# Nanobody side chains on a helix-turn-helix target

The starting design is a nanobody that sits across the helices of a helix-turn-helix domain-containing protein from Bacteroidaceae.

Target: MNLSAHHLTQIVKLVTGQSVSDFIFEMLFSEARNLLTHSKLSIQEIATTLNFSDQSSFGKFFKRKAGVSPVDFRKDIVFVEEE

Starting nanobody: QVQLVESGGGLVQAGGSLRLSCAASGNLSSYQIYGWYRQTPGSQRELVATIFISRTNSAGNTNYVDSVKGRFTISGDNAKNTVYLQMSSLKPEDTAVYYCNLLDFPVERRSFEDYWGQGTQVTVSS

This is the structural model for those sequences.
Amino acid sequence: MNLSAHHLTQIVKLVTGQSVSDFIFEMLFSEARNLLTHSKLSIQEIATTLNFSDQSSFGKFFKRKAGVSPVDFRKDIVFVEEE
Amino acid sequence: QVQLVESGGGLVQAGGSLRLSCAASGNLSSYQIYGWYRQTPGSQRELVATIFISRTNSAGNTNYVDSVKGRFTISGDNAKNTVYLQMSSLKPEDTAVYYCNLLDFPVERRSFEDYWGQGTQVTVSS
Repeated sequence: MNLSAHHLTQIVKLVTGQSVSDFIFEMLFSEARNLLTHSKLSIQEIATTLNFSDQSSFGKFFKRKAGVSPVDFRKDIVFVEEE
Repeated sequence: QVQLVESGGGLVQAGGSLRLSCAASGNLSSYQIYGWYRQTPGSQRELVATIFISRTNSAGNTNYVDSVKGRFTISGDNAKNTVYLQMSSLKPEDTAVYYCNLLDFPVERRSFEDYWGQGTQVTVSS
């Protein structure tokens, strides 16, 4: 009665236009950008939060997707600090 | 730990309308795929409609099977953790138990968590 792995793959492809693997990496990238933009977490803390084996693995993943390192991505973001 | 409760089913005349609700409780992650399925006795559950919900996209991508396109609309209300199925121009062949499915996606776990509601009966009289 529950969804099989085959059916899950079909639903994800139907809904998102992507394989499950591509969807996973797109959502990891989306969440990484969200944490870099809206949190004060260090790059290492973000890597840990997203369950990457280490900061280097996260950095390589992020640079592949964004074209820039997590550090450089964060530097390009304009923050308005609230008092 | 997530529970789904469907409501809004009932008896309606052909040509009529119903709105089904699927309220999710518990700790949801940032990304969900909801699906409405329906089942008649002796048949497998069939997909009716799906919606993808993310924290940054409240409108969500929707999909429908051909037999309900133009008559059914799936929508979400992120503030209430609720998904709706608006059913219009109902036909006797739409009579079924309707089930809500949630595929919740905690991104750090890199896998979907599958949840089902108890079902709500929809009966369309001729």

Numbering is sequential along each chain. The binder's CDR1 and CDR2 meet target Val15, Phe23 and Met27, its framework touches target His7, Ile11 and Leu14, and CDR3 stretches from target Leu3 to the loop at Asn51. All structures and binding outcomes here are computed, not measured. Each mutant carries one change to the parent, the best design so far.

## 1. R110L

Problem: Does R110L make the binder stick better?

Solution: No, predicted binding is far worse. In CDR3, Arg110 lies against target Ile24 and Leu28 and hydrogen-bonds to the backbone of Leu50 and Asn51. Leucine cannot make these bonds, which may explain why the mutant finds no reliable placement.

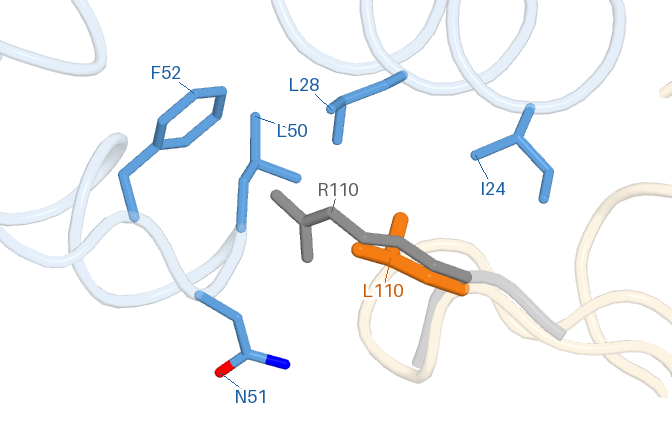
R110L near target Ile24, Leu28, Leu50 and Asn51, with the old side chain gray, the new one orange and target residues blue. The close-ups each come from a single predicted structure, whose polar contacts are dashed; the text counts only contacts that most of the models share.

## 2. L103G

Problem: Does L103G help or hurt?

Solution: Neither, by prediction. CDR3's Leu103 rests on target Leu3 and Leu8, while glycine only grazes Leu8. The side chain seems dispensable, perhaps because other contacts rearrange.

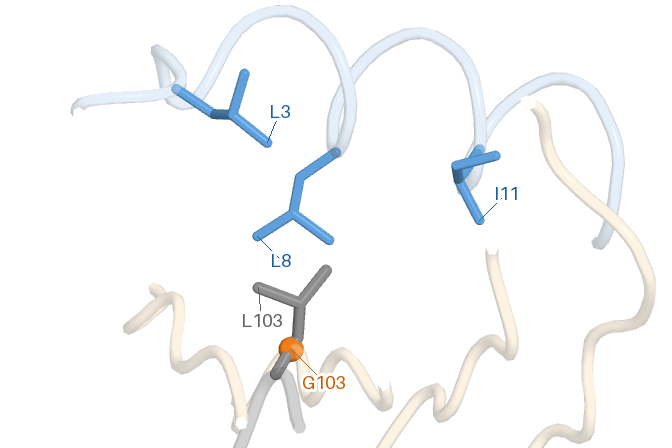
L103G beside target Leu3, Leu8 and Ile11.

## 3. T50A

Problem: Is the T50A mutant predicted to bind more strongly?

Solution: Yes, and it becomes the parent. CDR2's Thr50 touches target Val15; alanine reaches Ile11 too. Binder Leu47 gains target Gln10 and Leu14, although binder Asp114 and Trp116 leave target Leu3. A smaller residue without a hydroxyl probably lets this hydrophobic helix face settle closer.

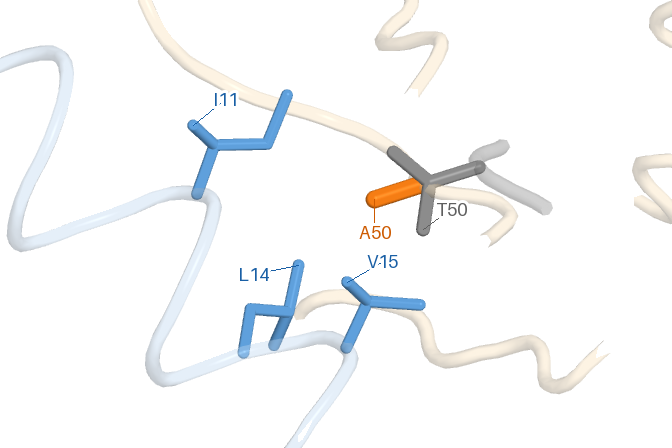
T50A beside target Ile11, Leu14 and Val15.

## 4. R55I

Problem: Does R55I improve binding?

Solution: No, predicted binding stays roughly level. CDR2's Arg55 forms a salt bridge with target Glu31 in the starting design but has no stable partner in this parent. Isoleucine touches target Asn34 without evident benefit.

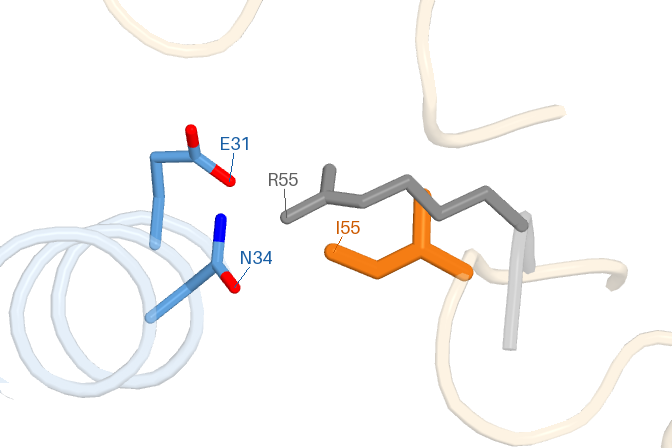
R55I near target Glu31 and Asn34.

## 5. F112V

Problem: Is F112V a help or a hindrance?

Solution: A help, by prediction, so this mutant becomes the parent. CDR3's Phe112 contacts target Leu8, Val12 and Phe23, whereas valine just brushes Leu8. Meanwhile, binder Tyr31 gains contact with target Ser30 and Glu31, and binder Arg110 shifts from target Ile24 to Phe25. Removing the ring may allow better seating overall, despite the lost contacts.

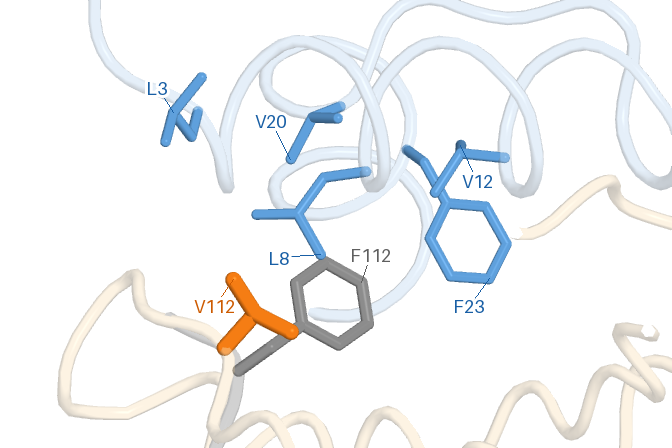
F112V near target Leu8, Val12 and Phe23.

## 6. R109T

Problem: Should the R109T mutant bind more strongly?

Solution: No, it is predicted to be comparable. CDR3's Arg109 only skims target Asn51, and threonine makes no lasting contact, so little seems at stake.

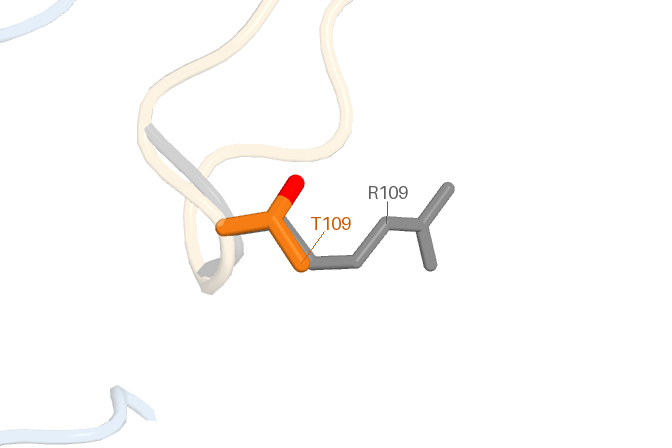
R109T, with no target residue close enough to draw.

## 7. F52L

Problem: Does F52L tighten the binder's hold?

Solution: No, the modelled hold is about the same. CDR2's Phe52 leans on target Phe23 and Met27. Leucine keeps only Phe23, suggesting that a nonpolar side chain suffices without a ring.

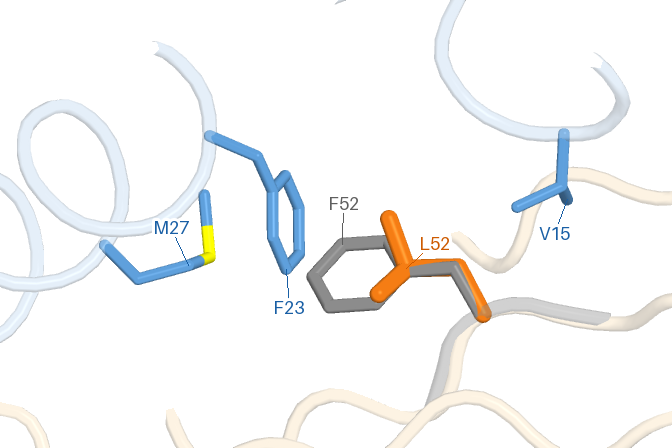
F52L beside target Val15, Phe23 and Met27.

## 8. Y31H

Problem: Does Y31H help or hurt?

Solution: Neither, in the prediction. CDR1's Tyr31 lies against target Met27 and hydrogen-bonds to Ser30 and Glu31. Histidine, another polar ring, loses Ser30 but keeps Met27 and a bond to Glu31. The binder's own Ser30 also bonds to target Glu31, possibly compensating.

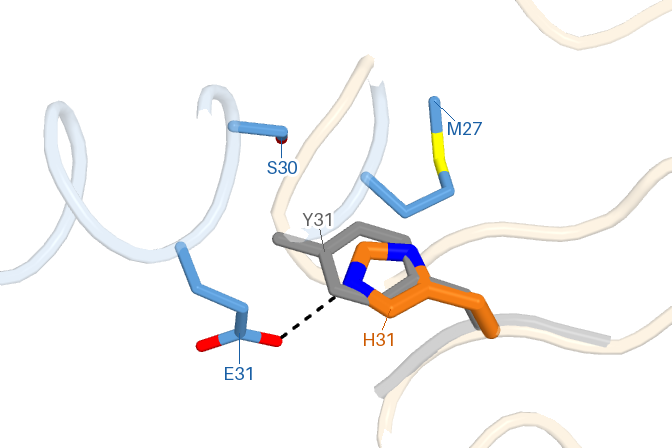
Y31H beside target Met27, Ser30 and Glu31.

## 9. I33Y

Problem: Is the I33Y mutant expected to bind more strongly?

Solution: No, it is predicted to bind far more weakly. CDR1's Ile33 nestles among target Ile11, Val12, Val15 and Phe23. Tyrosine is probably too large and polar for that patch, and the modelled complex is uncertain.

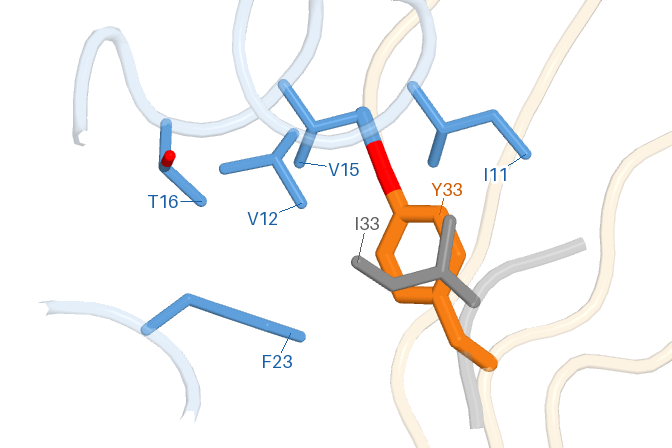
I33Y among target Ile11, Val12, Val15 and Phe23.

## 10. F105Y

Problem: Does F105Y make the binder stick better?

Solution: No, computed binding is much worse. CDR3's Phe105 sits against target Phe23 and Ile24. Tyrosine hydrogen-bonds to the Ile24 backbone and touches Met27 but leaves Phe23, while binder Tyr31 and Arg110 lose contacts. The new bond apparently cannot repay placing a hydroxyl in nonpolar surroundings.

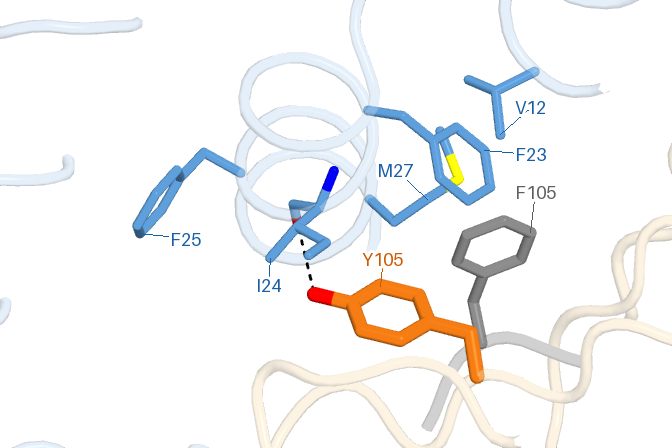
F105Y beside target Phe23, Ile24 and Met27.

## 11. N101Y

Problem: Is N101Y a gain or a loss?

Solution: Neither, as modelled. CDR3's Asn101 hardly reaches target His7 and Ile11. Tyrosine contacts both, along with Leu8, whose backbone it hydrogen-bonds. Binder Tyr37 and Asp114 lose their bonds to the target His7 side chain, which may cancel the gain.

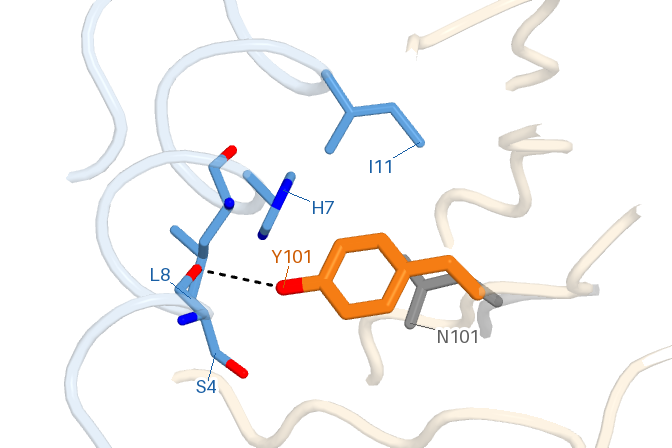
N101Y beside target His7, Leu8 and Ile11.

## 12. F52I

Problem: Is stronger binding predicted for F52I?

Solution: No, it appears comparable. Replacing this CDR2 ring with isoleucine keeps target Phe23 and trades Met27 for Val15 and Thr16. As with leucine, nonpolar contact with Phe23 seems enough.

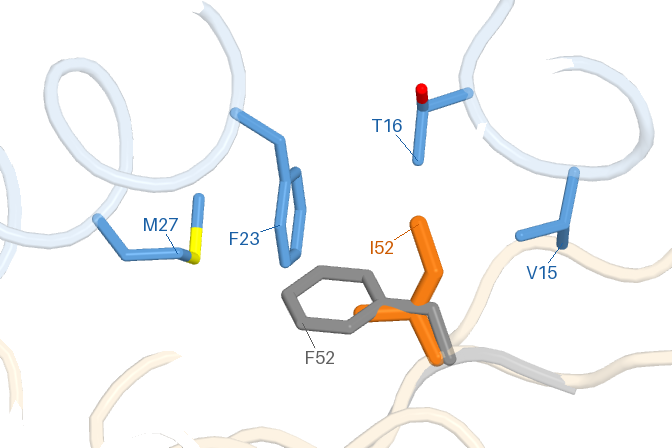
F52I among target Val15, Thr16, Phe23 and Met27.

## 13. V107M

Problem: Does V107M improve binding?

Solution: No, predicted binding worsens. CDR3's Val107 fits against target Met27, Leu28 and Glu31. Methionine loses Glu31, and binder Glu108 and Arg110 lose target Leu50 and Phe25, respectively. The longer side chain may nudge the loop away.

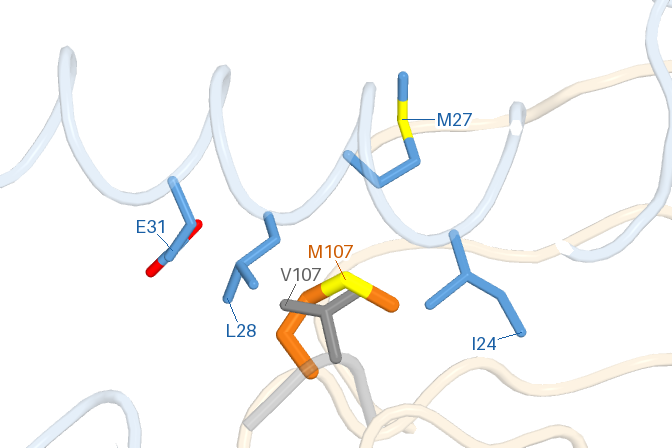
V107M beside target Met27, Leu28 and Glu31.

## 14. A50F

Problem: Does A50F help or hurt?

Solution: It hurts greatly, by prediction. CDR2's Ala50 sits against target Ile11 and Val15. Phenylalanine also touches Leu8 and Val12, but the binder docks differently, suggesting that the original arrangement has no room for a ring.

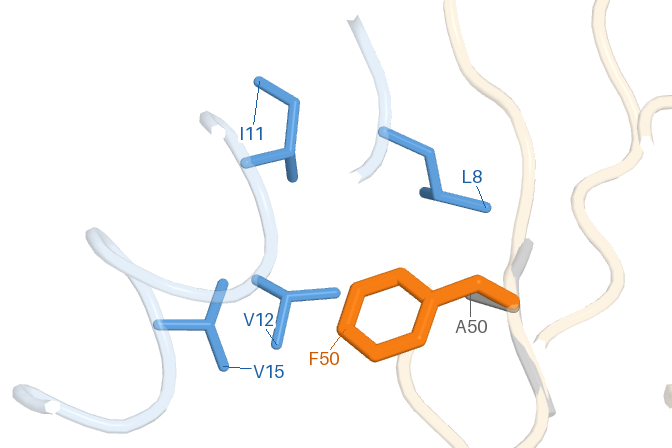
A50F near target Leu8, Ile11, Val12 and Val15, with the old binder laid onto the new pose.

## 15. L103W

Problem: Is the L103W mutant predicted to bind more strongly?

Solution: No, it appears weaker. CDR3's Leu103 touches target Leu8, while tryptophan also spreads over Ser4, His7 and Ile11. Farther along, binder Val107 loses target Glu31 and binder Arg110 loses target Phe25. Since glycine was tolerated earlier, added bulk is the likely trouble.

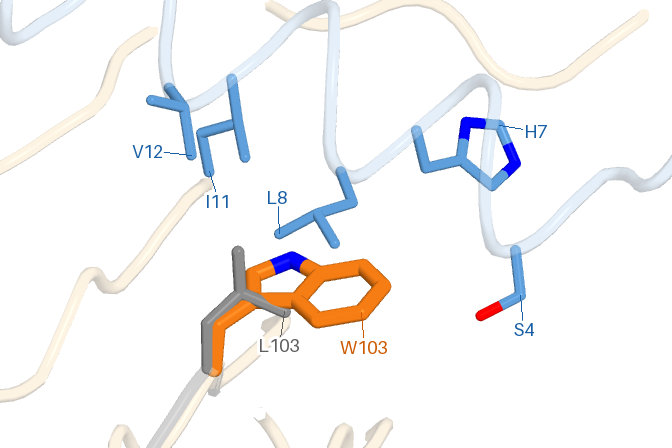
L103W beside target Ser4, His7, Leu8 and Ile11.

## 16. R110T

Problem: Does R110T strengthen the binder's grip?

Solution: No, the predicted grip is far weaker. Threonine touches target Ile24 but gives up this CDR3 arginine's contact with Phe25 and its bonds to the Leu50 and Asn51 backbone. Together with the leucine result, this suggests the site needs a long hydrogen-bond donor.

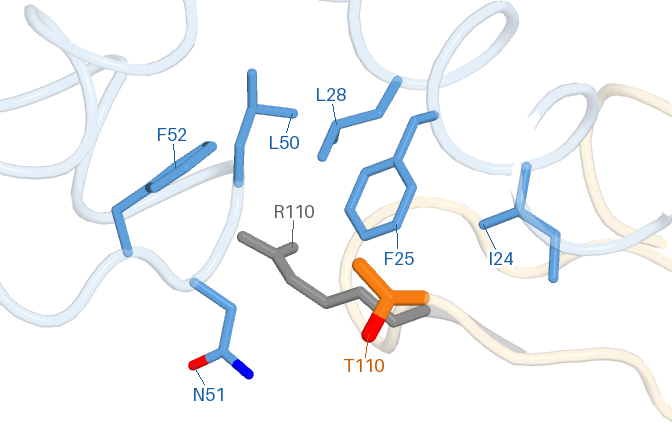
R110T near target Ile24, Phe25, Leu50 and Asn51.

## 17. S111T

Problem: Is S111T helpful or harmful?

Solution: Neither, in the computed comparison. CDR3's Ser111 and its replacement both just graze target Ile24, so the extra methyl group seems to have little to do.

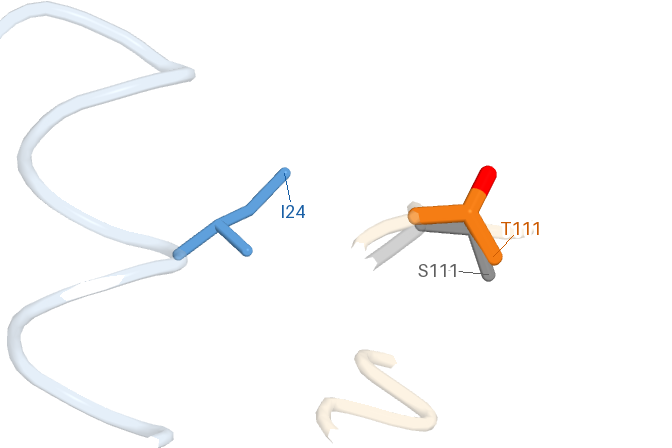
S111T near target Ile24.

## What the target wants

The best design carries T50A and F112V. It is predicted to bind far better than the start, with a confidently modelled interface.

Final nanobody: QVQLVESGGGLVQAGGSLRLSCAASGNLSSYQIYGWYRQTPGSQRELVAAIFISRTNSAGNTNYVDSVKGRFTISGDNAKNTVYLQMSSLKPEDTAVYYCNLLDFPVERRSVEDYWGQGTQVTVSS

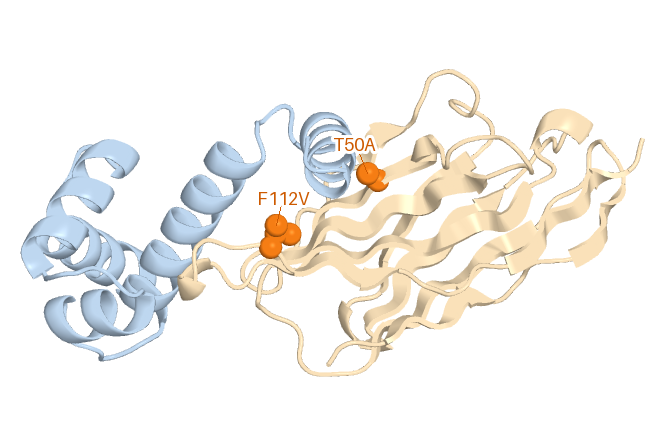
The final complex, with the target pale blue, the binder pale orange and the changed side chains as orange spheres.

The predictions favor closely fitted nonpolar side chains on the target's helices: binder Ile33 and a small Ala50 at target Ile11 and Val15, Phe105 at target Phe23 and Ile24, and a compact Val107 at target Met27 and Leu28. Binder position 112 does better with valine than phenylalanine, while 52 accepts phenylalanine, leucine or isoleucine.

Among polar contacts, they favor keeping binder Arg110 on the backbone of target Leu50 and Asn51, with tyrosine or histidine at binder position 31 facing target Glu31. Binder positions 55, 101, 109 and 111 tolerate the changes tried.

They disfavor shortening Arg110, adding a hydroxyl to Phe105, and adding bulk at binder positions 33, 50, 103 or 107, even where the larger side chain touches more of the target.